A protein surface crowded with charged side chains poses a particular problem of recognition: its groups are well served by water, and a binder must compensate for each one it covers. The site considered here, on the archaeal sulfur reduction protein DsrE, was of this kind, with lysine, arginine and acidic residues spread over helices, strands and loops among a few aliphatic ones. The binder was a nanobody of 120 residues.

Target sequence: MQTRFKKLSEASNQKSLGLLFFSGPYQSQAPETACKIANAALDKGYKVQIFLYMDAANCVLENQKEIHGIFNIGSAFEKLVERGVLIRVCNLCLSVRGTAKQMMKRKSDIGGRIKRAGTPDLSKIIQETDKFLVIY

Starting nanobody: EVQLVESGGGLVQAGGSLRLSCAASGFSIKYQPSYWYRQAPGKEREWVAAIYLLGSTNYADSVKGRFTISRDNSKNTVYLQMNSLKPEDTAVYYCNVLYLTDDYTYVDYWGQGTQVTVSS

Here is the predicted structure of the unmutated complex.
């Protein structure tokens, strides 16, 4: 108990970034912009969390087709997960779009970095991160 | 009980090499993003290197090409190989592991630090 509290209070120097956006994959540049910002922050030693709200919930659906000349959003988010980014996906947003079942059957999420979430989790990200950005 | 214990620091001449170790106990480092930070006297703690879930790595510009982070899951240990050391690398080096809890929250585990001193 005491050792953990001491280490946490002394180690809160790691900077963190929270990202929120609403646009779906291939709907606007926001998902690609979010990926670029996240990677730049990771390159500077930040820990990163992303909340995928509304249509953005579809960014982490599996099996997005690779097409020449198109930035593959699914692959980009998988690479962010590999780098330890926490991704919280709006559960209601998935449900009303009919994709929640597909997310429940997701075969691979090494280390559990993609999780269905709600607005309390968004509030937690805002409270916990040093910097918080909304991309629209 | 969770612990990270750094070792391998010491005094070395400029141009020399050191290998730091960070032994973890009480949890597995497999799939946990792990980092090295350093803090020189009178300066803020700064990030040095990262190793991610599947072993991809990244480095601060100031150490790129000279330092190598690695992880040995069988020994539950993270390493920092430091080559071509410079006096400006003098600092206390800290190991940090981002452990993902069952509540889907990262908890920072930190070691106590190991001193590296690079003389001219």
């Amino acid at each position: 108990m005491q050792t953990r509290f001491k280490k946490l209070s002394e180690a809160s120097n790691q900077k963190s970034l929270g990202l929120l956006f609403f646009s779906g994959p291939y709907q606007s540049q926001a998902p690609e912009t979010a990926c670029k910002i996240a990677n730049a922050a990771l390159d500077k030693g930040y820990k990163v969390q992303i909340f995928l709200y509304m249509d953005a919930a579809n960014c982490v659906l599996e099996n997005q087709k690779e097409i020449h000349g198109i930035f593959n959003i699914g692959s980009a988010f998988e690479k962010l997960v590999e780098r330890g980014v926490l991704i919280r996906v709006c559960n209601l947003c998935l449900s009303v779009r009919g994709t929640a079942k597909q997310m429940m059957k997701r075969k691979s999420d090494i280390g559990g970095r993609i999780k269905r979430a709600g607005t309390p989790d968004l509030s937690k990200i805002i409270q916990e991160t040093d910097k918080f950005l909304v991309i629209y | 009980e969770v612990q990270l214990v750094e070792s391998g620091g010491g005094l070395v001449q400029a141009g020399g090499s050191l290998r730091l170790s960070c032994a973890a106990s009480g949890f597995s480092i497999k799939y946990q993003p792990s980092y090295w930070y350093r803090q020189a006297p009178g300066k803020e703690r700064e990030w040095v290197a990262a190793i991610y879930l599947l072993g991809s790595t990244n480095y601060a510009d100031s150490v790129k090409g000279r330092f190598t982070i690695s992880r040995d899951n069988s020994k539950n240990t993270v390493y920092l190989q430091m080559n071509s050391l410079k006096p400006e690398d003098t600092a206390v080096y800290y190991c940090n592991v981002l452990y993902l809890t069952d509540d889907y929250t990262y908890v920072d585990y930190w070691g106590q630090g190991t001193q590296v001193t690079v003389s001219s």

All structures and outcomes were computed, and none was confirmed by experiment. Each variant was made from the best design up to that point, called the parent, and compared with it.

The first variant carried Thr105Asp in CDR3, where the threonine only grazed target Lys124. It came out behind in the prediction. The aspartate formed a salt bridge with Lys124, but the nanobody shifted, bringing its Tyr35 against target Lys47 and costing its Tyr106 the packing on target Gly84. The ion pair apparently did not repay the rearrangement.

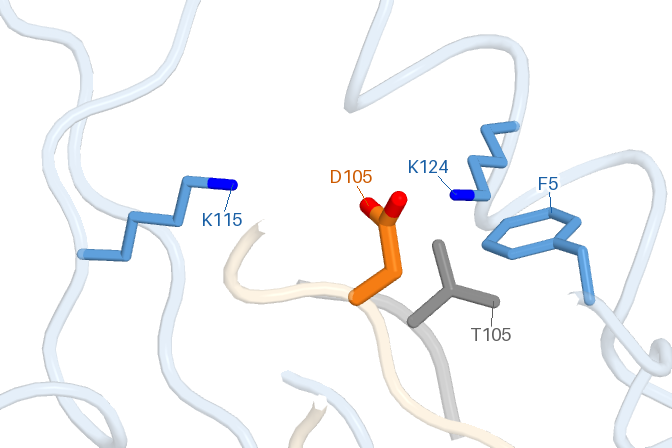
Thr105Asp, with the old side chain in gray, the new one in orange, and target Phe5, Lys115 and Lys124 in blue. Throughout, dashed lines are the polar contacts of just the one model drawn; the text goes by what most predictions agree on, which may be fewer bonds.

Leu54Tyr in CDR2 was combined with Val107Glu in CDR3. The leucine lay against target Glu82, while the valine had no lasting partner on the target. This variant came out ahead and became the parent. Tyr54 kept the Glu82 contact and also reached target Asp109, whereas Glu107 remained unengaged. Elsewhere, binder Tyr35 gained target Lys47 and binder Tyr31 lost target Ile110. The ring's longer reach was a plausible cause, although the two substitutions were not separated.

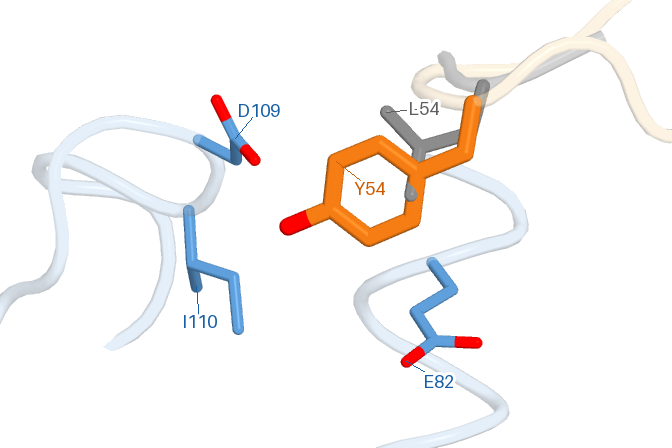
Leu54Tyr beside target Glu82, Asp109 and Ile110.

Thr101Glu and Thr105Asp placed two carboxylates in CDR3. Thr101 had no stable contact, and Thr105 brushed target Arg88 and Lys124. The prediction put the pair far behind. Both acids formed salt bridges with target Arg4, and Asp105 another with Lys124, but the pose moved and binder Tyr106 lost its hydrogen bonds to target Gly84 and Arg113. In both variants containing Asp105, peripheral charges seemed to draw the loop away from more valuable contacts.

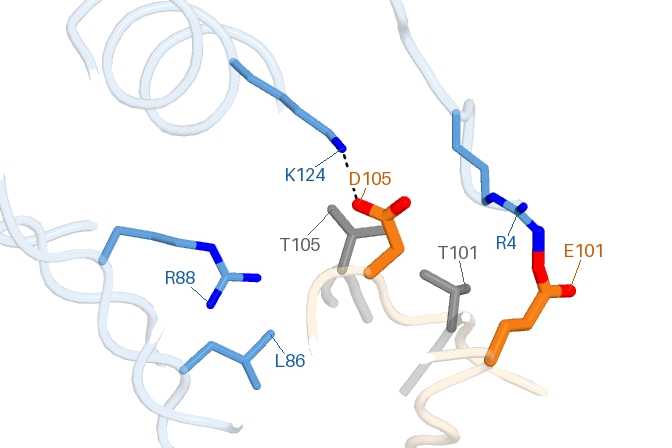
Thr101Glu and Thr105Asp with target Arg4, Leu86, Arg88 and Lys124.

Another variant joined Leu98Pro to Tyr109Leu, both in CDR3. Leu98 rested on target Lys47, and Tyr109 scarcely reached target Arg4. It came out far behind, with no reliable placement on the target and hence no contacts to interpret. Proline lacks an amide hydrogen and restricts the backbone, so it may have distorted the base of the loop, but the loss of the tyrosine could also have mattered.

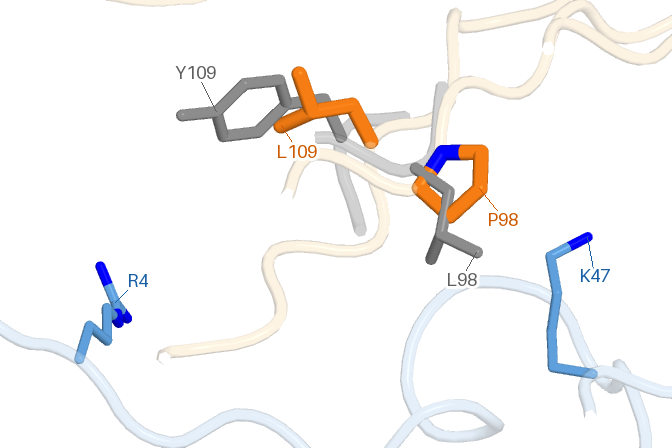
Leu98Pro and Tyr109Leu with target Arg4 and Lys47.

Asn58Met and Tyr106Leu exchanged two polar side chains for nonpolar ones. Asn58, in CDR2, was hydrogen-bonded to target Asp43. Tyr106, in CDR3, lay on target Gly84 and Leu86 and made hydrogen bonds to the Gly84 backbone and to Arg113. The variant fell far behind in the prediction, and its pose was uncertain. Leucine could not reproduce the tyrosine's combination of flat surface and hydroxyl, a likely explanation that left the methionine's part unknown.

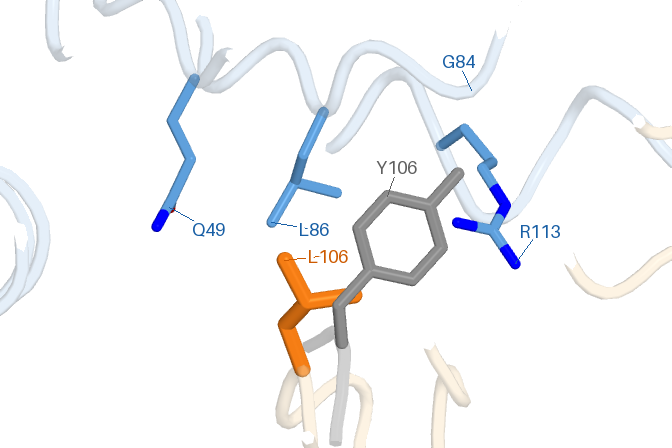
Tyr106Leu among target Gln49, Gly84, Leu86 and Arg113.

Tyr35Phe in CDR1 was paired with the reversion Tyr54Leu. Tyr35 had leaned on target Lys47, and Tyr54 on target Glu82 and Asp109. Together the substitutions came out far behind. Phe35 lay against target Gln14 instead, and Leu54 retained only Glu82, to which its backbone and binder Ser56 now made hydrogen bonds. Binder Asn96 lost its hydrogen bond to Lys47, and binder Tyr31 its contact with Asp109. These losses probably outweighed the new bonds.

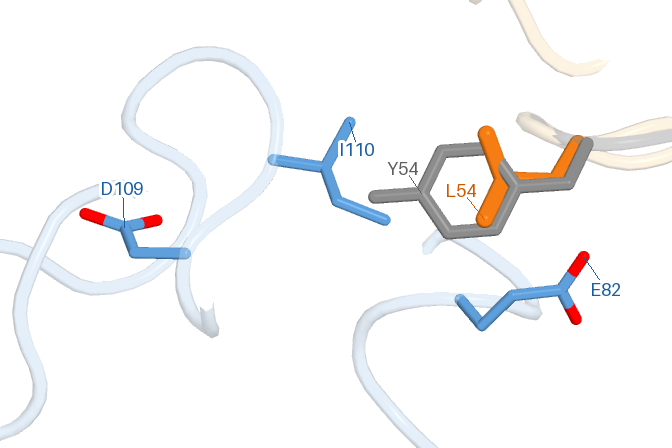
Tyr54Leu beside target Glu82, Asp109 and Ile110.

The single substitution Asn58Ala removed the CDR2 amide that bonded to target Asp43. It came out far ahead in the prediction and was carried forward. The alanine only skimmed target Leu42, Asp43 and Arg83, but nearby binder Tyr52 now settled on Leu42 and formed a hydrogen bond to its backbone. The smaller residue appeared to make room for the ring, and the surrendered hydrogen bond may have offered little advantage over bonds to water.

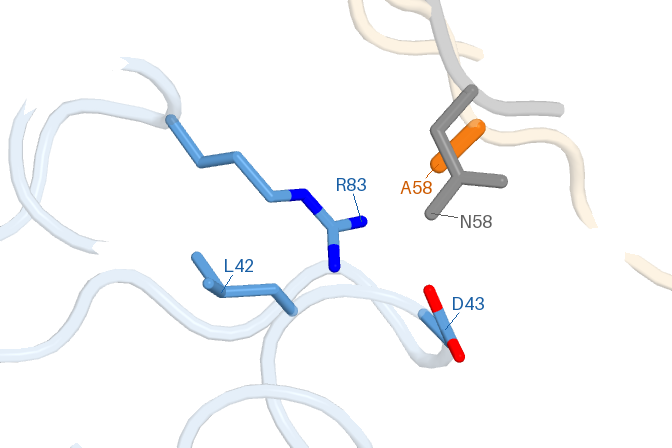
Asn58Ala facing target Leu42, Asp43 and Arg83.

Tyr35Phe was then made alone, deleting the hydroxyl from the ring that touched target Lys47. The variant came out behind its parent. The phenylalanine left Lys47 and made only a glancing contact with target Gln14, which suggested that the hydroxyl helped this position engage its polar surroundings.

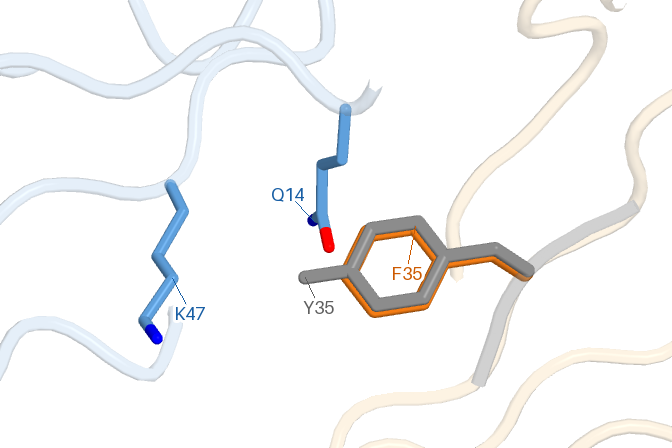
Tyr35Phe with target Gln14 and Lys47.

Leu53Arg in CDR2 and Leu100Met in CDR3 altered two leucines that lay against target Arg113. Leu53 also touched target Glu82 and shared a main-chain hydrogen bond with it. The prediction left this variant far behind, without a well-defined complex. A positive charge beside Arg113 was the likelier difficulty, though the methionine could not be cleared.

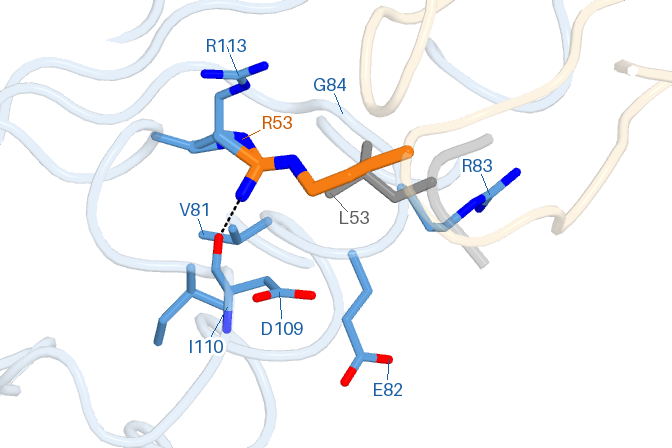
Leu53Arg amid target residues including Glu82, Arg83, Ile110 and Arg113.

Tyr52Phe in CDR2 came with Asn96Leu in CDR3. Tyr52 covered target Leu42 and Arg83 and bonded to the Leu42 backbone, while Asn96 bonded to target Lys47. The pair came out ahead, and both substitutions passed into the parent. The two hydrogen bonds were gone, but Phe52 preserved the ring's packing, and Leu96 gathered with binder Tyr35 and Tyr37 around target Gln14, Tyr35 leaving Lys47. This cluster may have been worth more than the polar contacts it replaced, although neither substitution could be credited alone.

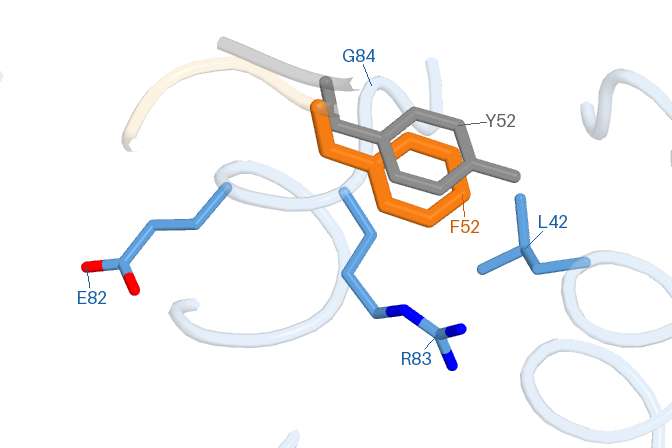
Tyr52Phe with target Leu42, Glu82, Arg83 and Gly84.

Leu98Met and Tyr106Asp changed the CDR3 leucine on target Lys47 and the tyrosine that spanned target Gly84, Leu86 and Arg113. This combination came out far behind and could not be placed with confidence. Aspartate might in principle pair with Arg113, but it has neither the length nor the surface of the ring. The result resembled that of the earlier replacement of Tyr106, again with a second substitution clouding the cause.

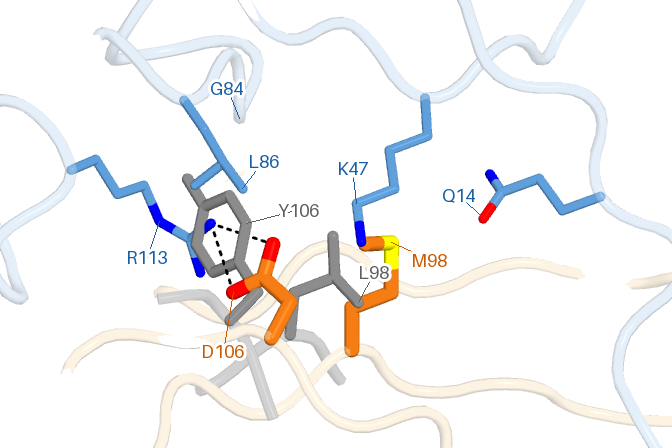
Leu98Met and Tyr106Asp with target Gln14, Lys47, Gly84, Leu86 and Arg113.

Phe52Lys put a flexible cation in place of the CDR2 ring lying on target Leu42 and Arg83. In the prediction it finished far behind, and no dependable pose emerged. Since tyrosine and phenylalanine had both been accommodated here, the probable causes were the loss of aromatic packing and repulsion from Arg83.

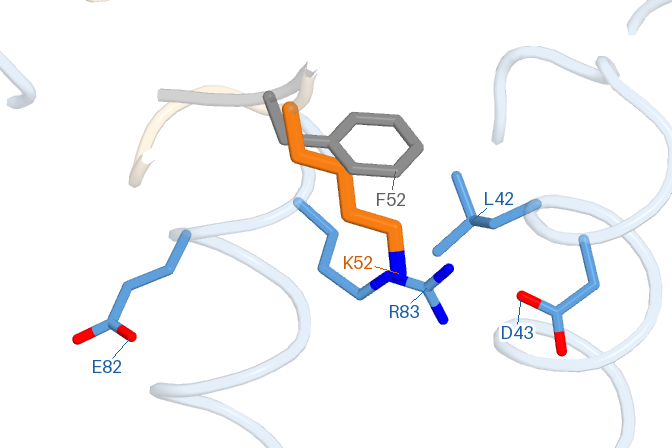
Phe52Lys, laid onto the parent's pose, with target Leu42, Asp43, Glu82 and Arg83.

Thr57Leu changed a CDR2 residue with no persistent target contact. The variant came out about level, and the parent was retained. The leucine merely brushed target Arg83, presumably burying too little surface to matter.

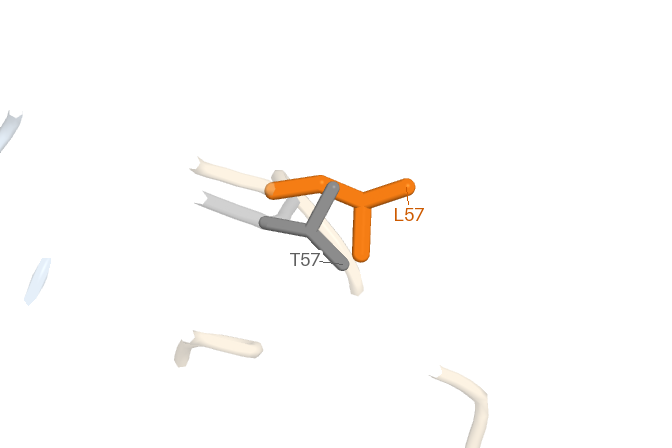
Thr57Leu, with no target residue near enough to be drawn.

Tyr54Leu was next combined with Tyr104Met. In this parent Tyr54 touched target Glu82 and Ile110, while Tyr104, in CDR3, lay on target Gly112 and Lys115 and bonded through its backbone to target Arg88. The prediction showed essentially no change, and neither substitution was kept. Leu54 held only Glu82. Met104 preserved the tyrosine's contacts and added packing on target Leu86, Arg88, Arg113 and Ile114, while binder Gln32 lost its hydrogen bond to Arg113. Gains and losses may have cancelled, or each substitution may have mattered little.

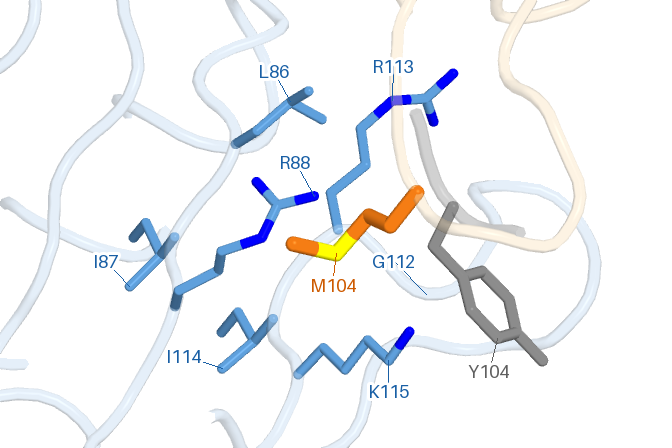
Tyr104Met among target residues including Leu86, Arg88, Gly112, Arg113 and Lys115.

Tyr59Thr and Tyr104Ile replaced a CDR2 tyrosine that grazed target Asp43 and the CDR3 tyrosine on target Gly112 and Lys115. The variant came out behind. Thr59 had no steady partner, and Ile104 kept the backbone bond to target Arg88 but packed against Arg88, Asp121 and Ile125. Binder Tyr35 lost target Gln14, although new contacts appeared, including a hydrogen bond from binder Tyr37 to that glutamine. These mixed changes did not clearly explain the result.

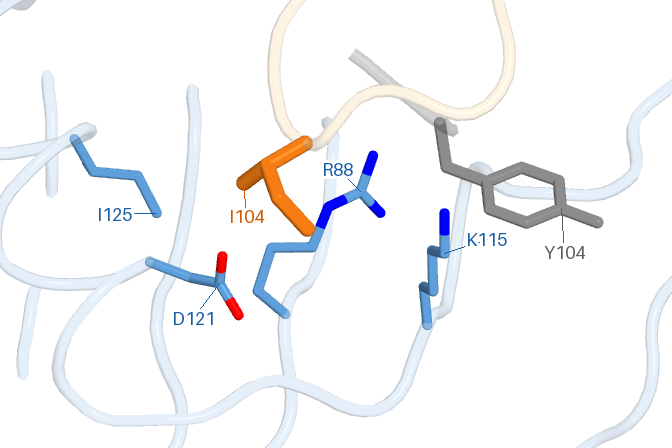
Tyr104Ile, with the parent laid onto the variant's pose, beside target Arg88, Lys115, Asp121 and Ile125.

The best design overall carried Tyr52Phe, Leu54Tyr, Asn58Ala, Asn96Leu and Val107Glu. It came out far ahead of the starting nanobody, with a confidently predicted interface.

Final nanobody: EVQLVESGGGLVQAGGSLRLSCAASGFSIKYQPSYWYRQAPGKEREWVAAIFLYGSTAYADSVKGRFTISRDNSKNTVYLQMNSLKPEDTAVYYCLVLYLTDDYTYEDYWGQGTQVTVSS

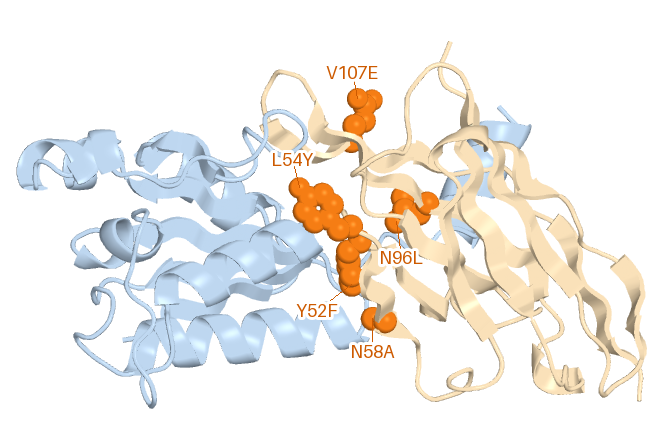
The whole final complex, with the target in pale blue, the binder in pale orange and the side chains that differ from the start as orange spheres.

For all the charge on this site, the predictions favored a binder that laid aromatic and aliphatic groups along the target's side chains and secured them with a few polar bonds. In CDR2 this meant a ring at position 52 over target Leu42 and Arg83, a small residue at 58, leucine at 53 between target Glu82 and Arg113, and, less certainly, tyrosine at 54. In CDR3 the favored design kept Tyr106 across target Gly84, Leu86 and Arg113, with leucines at 96, 98 and 100 against target Gln14, Lys47 and Arg113, respectively. Binder position 104 bonded through its backbone to target Arg88 and appeared to accept methionine as well as tyrosine, while position 35 did better with tyrosine than phenylalanine. Polar support came from binder Tyr31 and Gln32 at target Arg113 and from a salt bridge between binder Asp108 and target Lys47, and framework Trp47 covered target Asp43 to Gly45, though none of these four was varied.

The predictions disfavored variants with a positive charge at binder position 52 or 53, proline at 98, a replacement for Tyr106, or acids at 101 and 105 that reached for outlying basic residues, with the caution that several of these were seen only in pairs. At this site, a close fit generally counted for more in the predictions than an additional salt bridge or hydrogen bond.